The target was UPF0122 protein KHW57_04415 from Clostridium sp. Its modelled binding site was largely helical, joining the amino terminus and a nearby helix and loop to a patch near the carboxyl terminus.

Target sequence: MEEFIYYNELYDIYKPLLTIKQQQYFEEYYYNNLSLSEISENYDISRNAISKQINVIRDKLKDYENKLNLHTKKEKIYKALESTSDHAVAEIIKNII

The binder was an antibody Fv that began as: VH: QVQLVQSGGGVVQPGRSLKLSCLASGYTERLKYVNWVKQRPGRGLEWIGRIFVSKGITHYNQDFKDRFTISRDKSKNTLYLQMNSLRPEDTAVYYCARSTTEGAADWGQGTLVTVSS VL: DIQMTQSPSTLSASVGDRVTITCKASENTEAYVSWYQQKPGKAPKLLIYGASNLYTGVPSRFSGSGSGTDFTLTISSLQPDDFATYYCGQSSRSGTTFGQGTKVEVK

Predicted structure:
Amino acid sequence: MEEFIYYNELYDIYKPLLTIKQQQYFEEYYYNNLSLSEISENYDISRNAISKQINVIRDKLKDYENKLNLHTKKEKIYKALESTSDHAVAEIIKNII
Amino acid sequence: QVQLVQSGGGVVQPGRSLKLSCLASGYTERLKYVNWVKQRPGRGLEWIGRIFVSKGITHYNQDFKDRFTISRDKSKNTLYLQMNSLRPEDTAVYYCARSTTEGAADWGQGTLVTVSS
Amino acid sequence: DIQMTQSPSTLSASVGDRVTITCKASENTEAYVSWYQQKPGKAPKLLIYGASNLYTGVPSRFSGSGSGTDFTLTISSLQPDDFATYYCGQSSRSGTTFGQGTKVEVK
């Protein structure tokens, strides 16, 4: 499993449950691929504090998924849609989820 | 399953530019990441970069960042590799490959680029 | 930038042999290591992902193991279709790197 892809997929679902600051740290690290040192300099906090915050964010995303299973459910729905011949209904469902 | 069909290769002179295409079909809402990979004749695989398809965010191997650009056209389900200031060592087969949490399972057929006077 | 070093570069084997290819990362990968098979004129084909997970449709004679810096691809009983070049690759948020390849050829 490529962990950065998985966390980006969880983030796409659960972003609104994170604080604005947590969203900023996640995006700098995973979207912009900044090092912990670069984020530390940009936000004027210690490298260890950023590392801790990234871990907290990952743990929160995993906890949301463990409780809500939205990522797992979306993957199952997409897999089922691959096997349907009703492309009009499939398109409607893809737009909802 | 996603299918990747590549085009745009050919023979070009040094210093010229070339734009490669990677057309995605099938289950394209789940493209996630698409990578570009270079393979020189008789050599191994070399990662050029990738695009996070839904966000348009790119990340590059430093060796290619100055001359190569990855982009997308979502309306056409097509990814592009723009190659500028081509050199003889850019002669290679170029692949696009879709990555998921299960790794890079979906590869295009490859496009040959030959840089020669 | 994580470098992946494969060994051996070339391996001569017979049908039925147990084949082992190793891949060593330059630093501890939290990362995802995959194994690919490539035949001449063809794109690479995914065999193993996440160090040890067999990709769908890949024969069970292929297996992967390892963690940290040391990774292994094993073919338990080599078949005629298995003569090919094999690559390991790691992927992380900082990028992807491949080993230099291992050519498995007829003894």
């Amino acid at each position: 499993m490529e962990e950065f892809i998985y966390y980006n997929e969880l983030y796409d679902i659960y972003k609104p449950l994170l604080t604005i600051k947590q969203q900023q740290y996640f995006e700098e690290y995973y979207y912009n691929n900044l090092s912990l040192s670069e984020i530390s300099e940009n936000y004027d906090i210690s490298r260890n504090a950023i590392s801790k915050q990234i871990n907290v964010i990952r743990d929160k995303l995993k906890d949301y998924e463990n409780k809500l299973n939205l990522h797992t459910k979306k993957e199952k729905i997409y897999k089922a849609l691959e096997s349907t011949s009703d492309h009009a209904v499939a398109e409607i469902i893809k737009n909802i989820i | 399953q996603v299918q990747l069909v590549q085009s745009g290769g050919g023979v070009v002179q040094p210093g010229r530019s070339l734009k490669l295409s990677c057309l995605a079909s099938g289950y394209t809402e789940r493209l996630k990441y698409v990578n570009w990979v270079k393979q020189r004749p008789g050599r191994g695989l070399e990662w050029i970069g990738r695009i996070f398809v839904s966000k348009g965010i790119t990340h590059y191997n430093q060796d290619f960042k100055d001359r190569f650009t990855i982009s997308r056209d979502k309306s056409k389900n097509t990814l592009y590799l723009q190659m500028n200031s081509l050199r003889p060592e850019d002669t290679a087969v170029y692949y696009c490959a879709r990555s998921t949490t299960e790794g890079a399972a979906d590869w295009g057929q490859g496009t040959l680029v030959t840089v020669s006077s | 930038d994580i470098q992946m070093t494969q060994s051996p570069s070339t391996l001569s084997a017979s049908v039925g042999d147990r084949v082992t290819i190793t891949c060593k990362a330059s630093e501890n990968t939290e990362a995802y290591v995959s194994w690919y098979q490539q035949k001449p004129g063809k794109a690479p084909k995914l065999l193993i992902y996440g160090a040890s997970n067999l990709y769908t449709g890949v024969p069970s004679r292929f297996s992967g193991s390892g963690s940290g810096t040391d990774f292994t691809l094993t073919i338990s009983s080599l078949q005629p279709d298995d003569f090919a070049t094999y690559y390991c690759g790691q992927s992380s948020r900082s990028g992807t790197t491949f080993g230099q390849g291992t050519k498995v050829e007829v003894k």

Residues are numbered sequentially along each chain rather than by an antibody convention. Each design was made from the best one so far, called the template. All structures and outcomes were computed rather than measured, and real binding may differ.

The first design, light-chain p.Tyr32Arg, was predicted to be severely damaging. In the template, this CDR-L1 tyrosine lay against target Met1 and Glu2. The arginine variant could not be placed reliably, so its contacts were unknown. The aromatic ring may have offered the target's amino terminus a surface that a flexible, charged side chain could not replace.

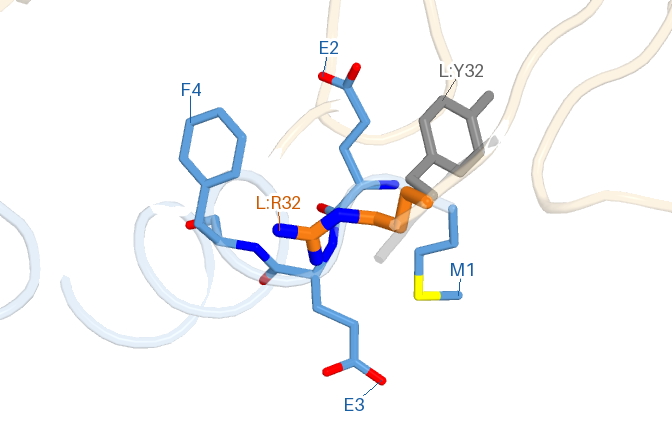
Light-chain p.Tyr32Arg is laid onto the template's pose, with the old side chain in gray, the new one in orange, and target Met1, Glu2, Glu3 and Phe4 in blue. Only one of the repeated predictions is pictured each time, with dashes for its possible hydrogen bonds; the text follows the consensus of the predictions, so the two can differ.

Heavy-chain p.Phe52Leu came out ahead in the prediction and became the template. The CDR-H2 phenylalanine had touched target Asn8 and Tyr31, whereas leucine touched only Tyr31. Elsewhere, heavy-chain Glu29 gained packing against target Tyr78, and light-chain Ser91 lost its packing against target Glu2. A smaller hydrophobic residue seemed sufficient here, although the contacts did not clearly explain the gain.

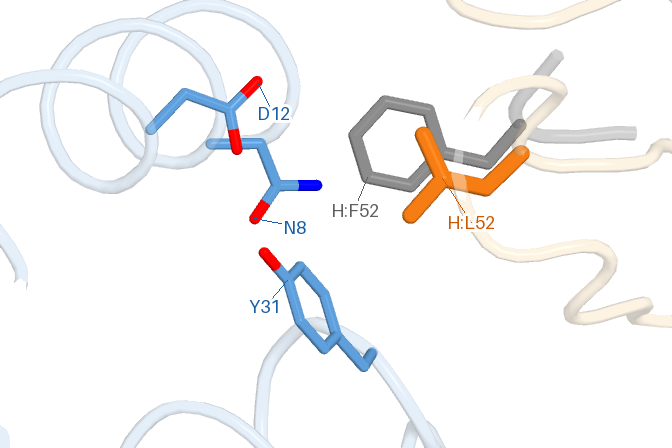
Heavy-chain p.Phe52Leu is shown with target Asn8, Asp12 and Tyr31.

Heavy-chain p.Thr101Ile + light-chain p.Ser92Asp was predicted to be tolerated, with no advantage, and was not carried forward. In CDR-H3, isoleucine reproduced the threonine's packing against target Met1, Ile5 and Tyr6, and kept the backbone-to-backbone hydrogen bond with Glu2, which needs no side-chain hydroxyl. The CDR-L3 position only grazed the target as either serine or aspartate. Light-chain Tyr32 made new contacts with target Glu3, without net benefit.

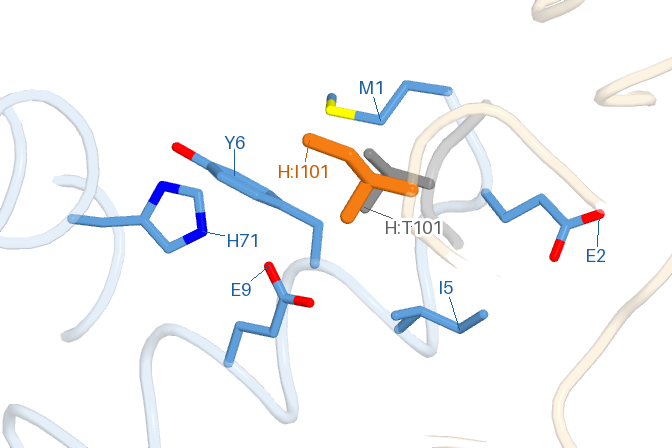
Heavy-chain p.Thr101Ile is shown among target Met1, Glu2, Ile5, Tyr6, Glu9 and His71.

The design heavy-chain p.Thr101Ile + light-chain p.Arg93Lys came out behind the template. In CDR-L3, arginine had rested against target Phe4, Tyr29, Tyr30 and Asn33 while hydrogen bonding to the backbone of Tyr29, Asn33 and Leu34. Lysine retained much of this and still bonded to Asn33, though no longer to its backbone. The isoleucine exchanged target Ile5 for Glu9, and CDR-H1 lost some packing against target Leu81 and Lys94. This design alone could not apportion the loss between the mutations.

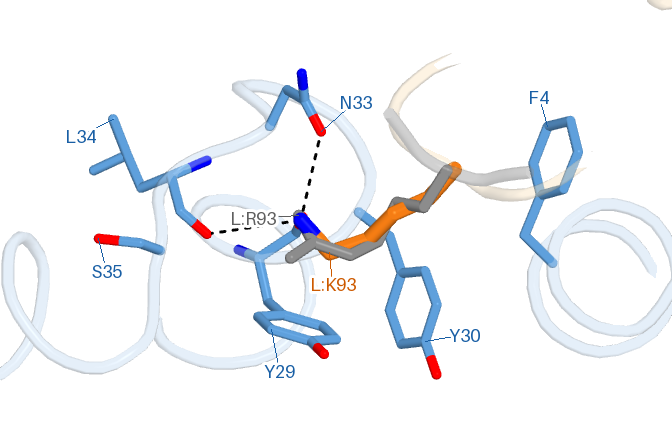
Light-chain p.Arg93Lys is shown with target Phe4, Tyr29, Tyr30, Asn33 and Leu34.

On its own, light-chain p.Arg93Lys was also predicted to be damaging. Lysine preserved the contacts with the target's aromatic rings and the bonds to the backbone of Tyr29 and Leu34, but lost hold of Asn33. Positive charge therefore appeared insufficient. The broad guanidinium group of arginine donates hydrogen bonds over a wider span than the amine of lysine, which probably suited this loop.

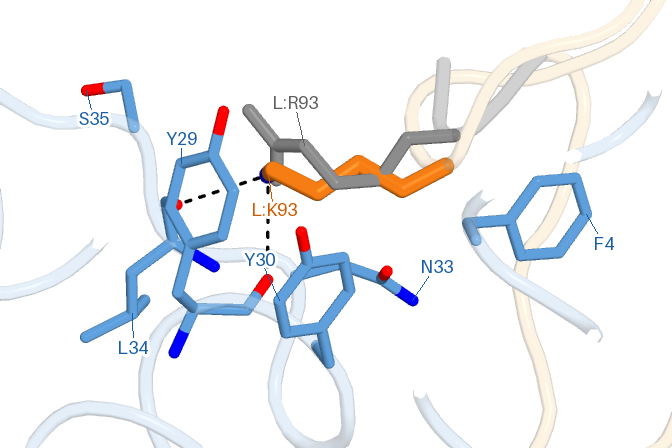
Light-chain p.Arg93Lys appears beside target Phe4, Tyr29, Tyr30 and the loop from Asn33 to Ser35.

Heavy-chain p.Tyr33Thr + p.Thr101Trp fell behind in the prediction. The CDR-H1 tyrosine had covered target Phe4 and Ile5 and hydrogen bonded to Asn8, whereas the shorter threonine reached only Ile5. In CDR-H3, tryptophan gave up target Ile5 and extended to Glu9 and His71. Gains elsewhere, including a salt bridge from heavy-chain Lys55 to target Asp12, did not compensate. Either the missing tyrosine or the added bulk could have been responsible.

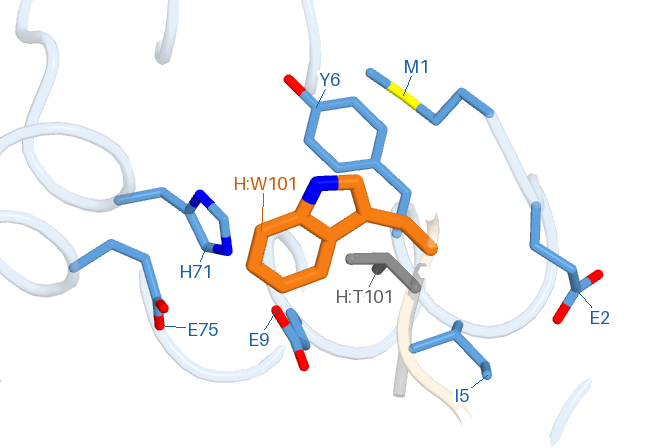
Heavy-chain p.Thr101Trp is shown with target Met1, Glu2, Ile5, Tyr6, Glu9, His71 and Glu75.

The charge reversal heavy-chain p.Glu29Lys was predicted to be damaging. This CDR-H1 glutamate had lain against target Tyr78 and Lys94 and formed a salt bridge with the latter. Lysine replaced these contacts with a hydrogen bond to target Asn95, probably a poor exchange for a complementary charge pair.

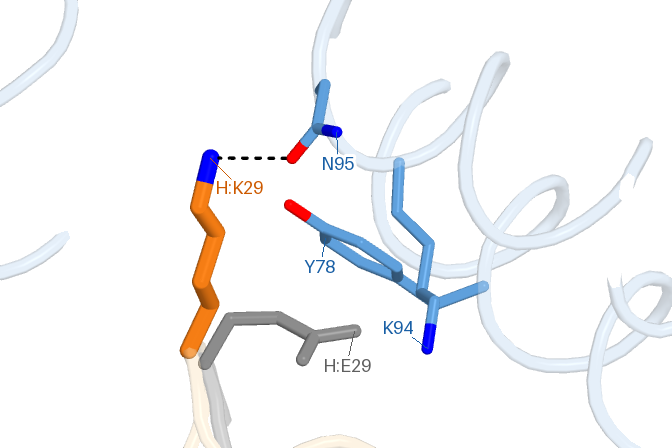
Heavy-chain p.Glu29Lys is drawn with target Tyr78, Lys94 and Asn95.

At the adjacent position, heavy-chain p.Arg30His came out behind as well. Arginine had formed salt bridges with target Glu75 and Glu82 while leaning on Tyr78, and histidine kept only the tyrosine contact. Being shorter and mostly uncharged at neutral pH, histidine was presumably less suited to this acidic helix face.

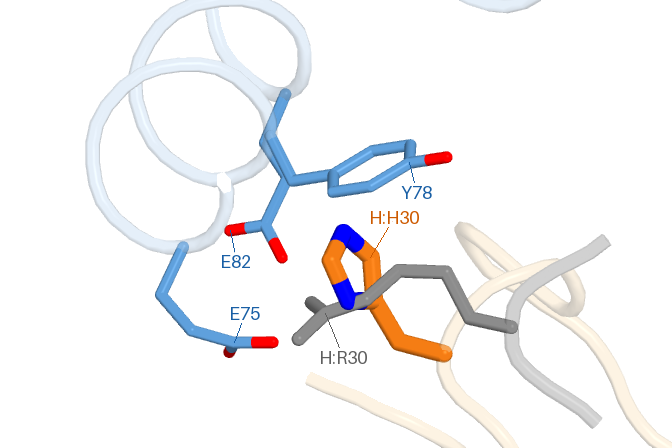
Heavy-chain p.Arg30His is shown with target Glu75, Tyr78 and Glu82.

Light-chain p.Arg93Leu was predicted to be damaging. Leucine still met target Phe4, Tyr29 and Tyr30, but the arginine's hydrogen bonds disappeared, as did its packing against Asn33. New contacts from light-chain Tyr32 to target Glu3, and from light-chain Ser91 to target Glu2, did not offset this. The result suggested that the target's backbone needed a polar partner here, despite the aromatic surroundings.

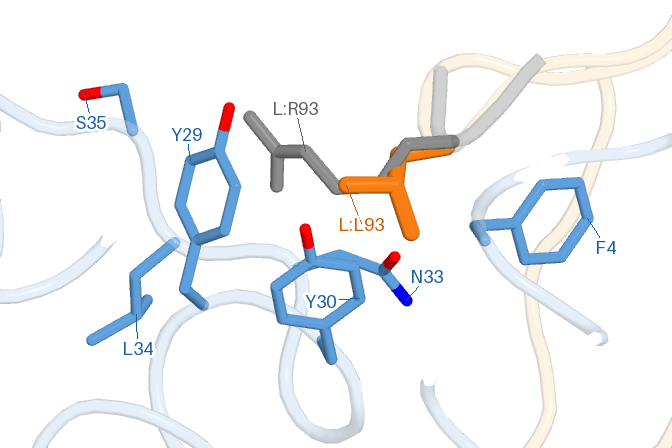
Light-chain p.Arg93Leu is drawn with target Phe4, Tyr29, Tyr30, Asn33 and Leu34.

Heavy-chain p.His59Ile + light-chain p.Tyr32Arg came out far behind in the prediction. The CDR-H2 histidine had packed against target Asn33, which isoleucine scarcely reached. In CDR-L1, arginine merely brushed target Met1 and Glu3 in place of the tyrosine's packing on Met1 and Glu2. The light-chain mutation had already been severely damaging in the starting design and might have accounted for much of the loss, while the isoleucine's share remained unresolved.

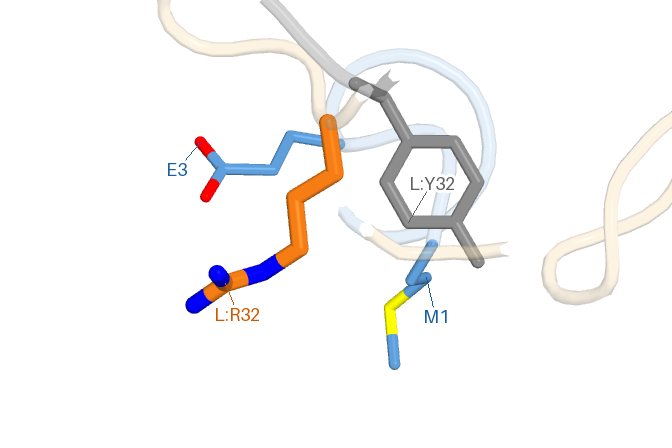
Light-chain p.Tyr32Arg is shown near target Met1 and Glu3, with the template laid onto the new pose.

With heavy-chain p.Glu29Gln, the design again came out behind. Glutamine stayed against target Lys94 but lost the salt bridge and the packing on Tyr78. Because glutamine is close to glutamate in size and shape, this comparison pointed to the negative charge as an important property of the position.

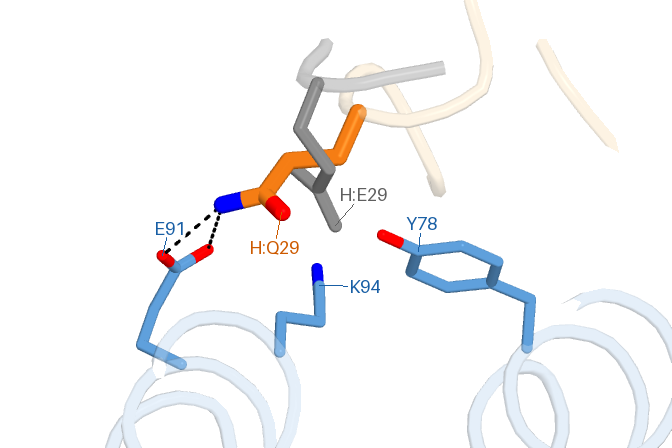
Heavy-chain p.Glu29Gln appears with target Tyr78, Glu91 and Lys94.

Heavy-chain p.Glu29Phe + p.Ser99Asn was predicted to be highly damaging. Phenylalanine spread across target Tyr78, Leu81 and Lys94 without a salt bridge, and heavy-chain Tyr27 lost its own contact with that lysine. In CDR-H3, where serine had hardly touched target Ile5, asparagine packed against it and hydrogen bonded to Glu2. Added contacts thus did not ensure a better design. Loss of the charge pair probably contributed, but neither mutation was tested alone.

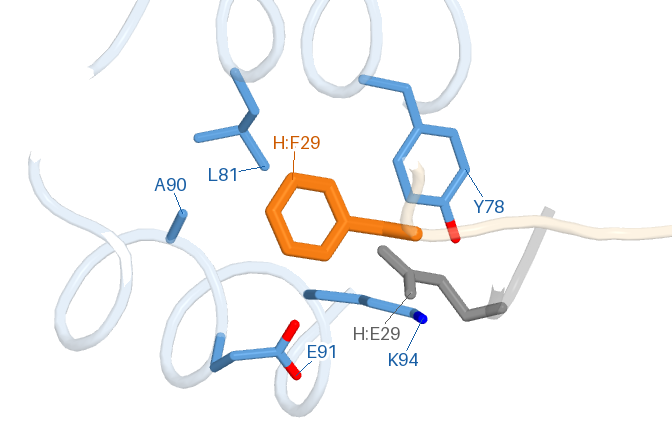
Heavy-chain p.Glu29Phe is shown among target Tyr78, Leu81, Ala90, Glu91 and Lys94.

Light-chain p.Arg93Tyr left the design far behind the template in the prediction. Tyrosine packed against the same target residues as arginine, namely Phe4, Tyr29, Tyr30 and Asn33, but made none of its hydrogen bonds. Although some contacts formed elsewhere, target Glu2 lost both its backbone bond to heavy-chain Thr101 and its packing with light-chain Tyr32. The rigid ring may have shifted the wider interface, which would explain why it fared worse than leucine.

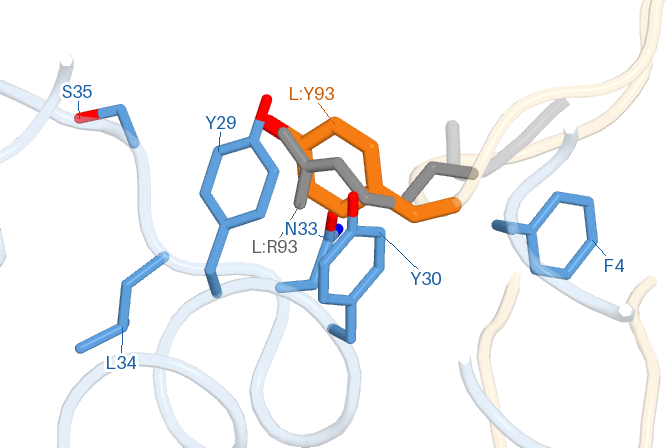
Light-chain p.Arg93Tyr is shown with target Phe4, Tyr29, Tyr30, Asn33 and Leu34.

Severe damage was also predicted for heavy-chain p.Glu29Asp + p.Lys55Gly. Aspartate retained the negative charge and the contact with target Tyr78 but no longer engaged Lys94, plausibly because it is a methylene group shorter. In CDR-H2, glycine removed the side chain that had rested on target Tyr31, and may also have loosened the loop. The costs of these losses could not be separated.

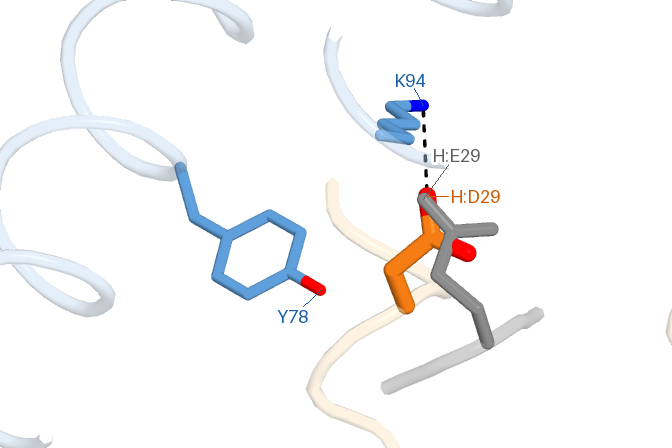
Heavy-chain p.Glu29Asp is drawn with target Tyr78 and Lys94.

Heavy-chain p.Ser54Asp + p.Thr101Ile was predicted to be advantageous, and both mutations entered the template. The CDR-H2 serine had made no consistent target contact, and aspartate placed a like charge near target Asp12, which is ordinarily unfavorable. Isoleucine kept the backbone bond with target Glu2 and the packing on Ile5 and Tyr6, but lost Met1. Its hydrophobic side chain may have suited those neighbors, yet earlier designs containing it had not improved. The contacts did not explain the gain, which could be credited only to the pair.

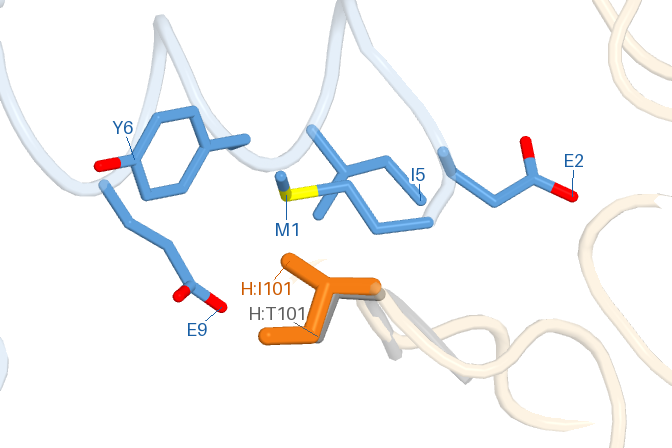
Heavy-chain p.Thr101Ile is shown with target Met1, Glu2, Ile5, Tyr6 and Glu9.

Against this new template, heavy-chain p.Ala105Ile + light-chain p.Arg93Lys came out far behind. The CDR-H3 alanine had lacked any stable target contact, whereas the arginine had engaged the target's aromatic cluster and adjoining loop. No dependable arrangement of the complex emerged, so the new contacts could not be described. Lysine had been damaging before, and the bulkier isoleucine might have compounded this by altering the shape of CDR-H3.

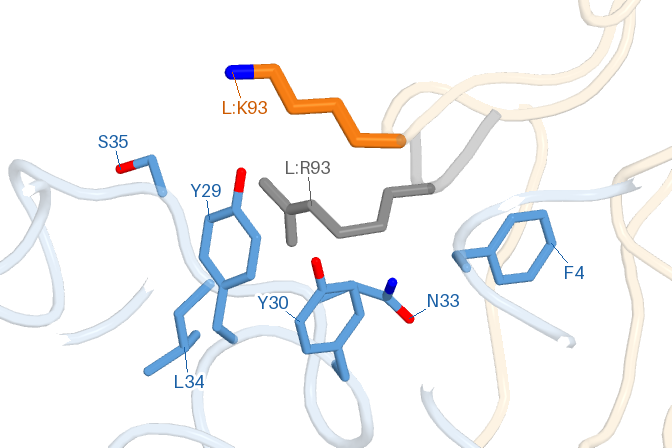
Light-chain p.Arg93Lys is laid onto the template's pose beside target Phe4, Tyr29, Tyr30, Asn33 and Leu34.

Heavy-chain p.Glu29Pro was predicted to be damaging and was not retained. Proline still touched target Tyr78, but a hydrogen bond from its backbone to Lys94 replaced the salt bridge. Hydrogen bonds from heavy-chain Gln1 to target Glu82 and from heavy-chain Tyr27 to target Leu81 were also lost, while light-chain Tyr32 gained one to target Met1. As with the other replacements here, the missing salt bridge was a likely cause.

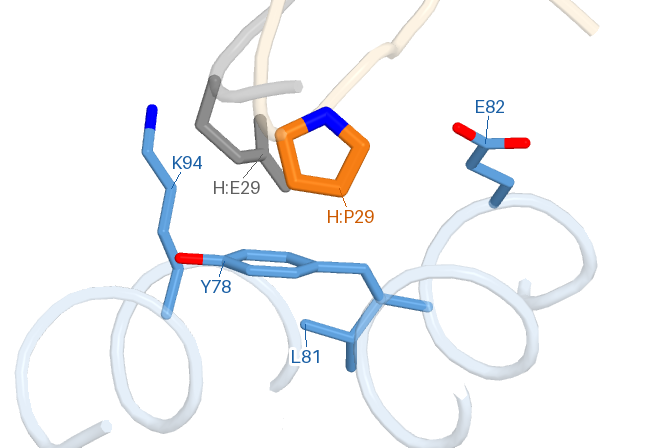
Heavy-chain p.Glu29Pro is shown with target Tyr78, Leu81, Glu82 and Lys94, with the template laid onto the new pose.

The best design overall carried heavy-chain p.Phe52Leu + p.Ser54Asp + p.Thr101Ile and an unchanged light chain. It came out ahead of the starting design, and its interface was predicted with confidence.

Final sequences: VH: QVQLVQSGGGVVQPGRSLKLSCLASGYTERLKYVNWVKQRPGRGLEWIGRILVDKGITHYNQDFKDRFTISRDKSKNTLYLQMNSLRPEDTAVYYCARSTIEGAADWGQGTLVTVSS VL: DIQMTQSPSTLSASVGDRVTITCKASENTEAYVSWYQQKPGKAPKLLIYGASNLYTGVPSRFSGSGSGTDFTLTISSLQPDDFATYYCGQSSRSGTTFGQGTKVEVK

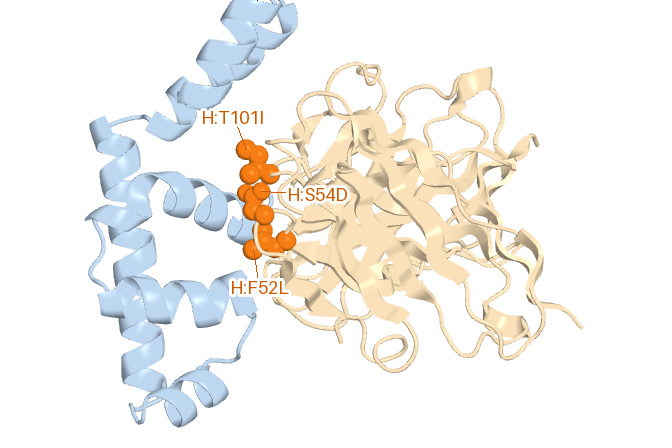
The whole final complex is shown with the target in pale blue, the binder in pale orange, and the side chains that differ from the start as orange spheres.

Taken together, the predictions favored long, charged side chains matched to particular partners. Light-chain position 93 was best served by arginine, which combined packing on target Phe4, Tyr29 and Tyr30 with hydrogen bonds to the nearby backbone. Heavy-chain position 29 favored glutamate opposite target Lys94, and position 30 favored arginine opposite Glu75. At the target's amino-terminal end, the predictions supported keeping light-chain Tyr32 against Met1 and Glu2 and, less certainly, heavy-chain Tyr33 against Phe4, Ile5 and Asn8.

Room for improvement lay elsewhere in the heavy chain, where the predictions preferred leucine to phenylalanine at position 52, against target Tyr31, and favored Asp54 together with Ile101, the latter lying against target Ile5 and Tyr6. They argued against removing or reversing the CDR-H1 charges at positions 29 and 30, placing arginine at light-chain position 32, treating lysine as equivalent to light-chain Arg93, or giving up salt bridges and hydrogen bonds for packing alone.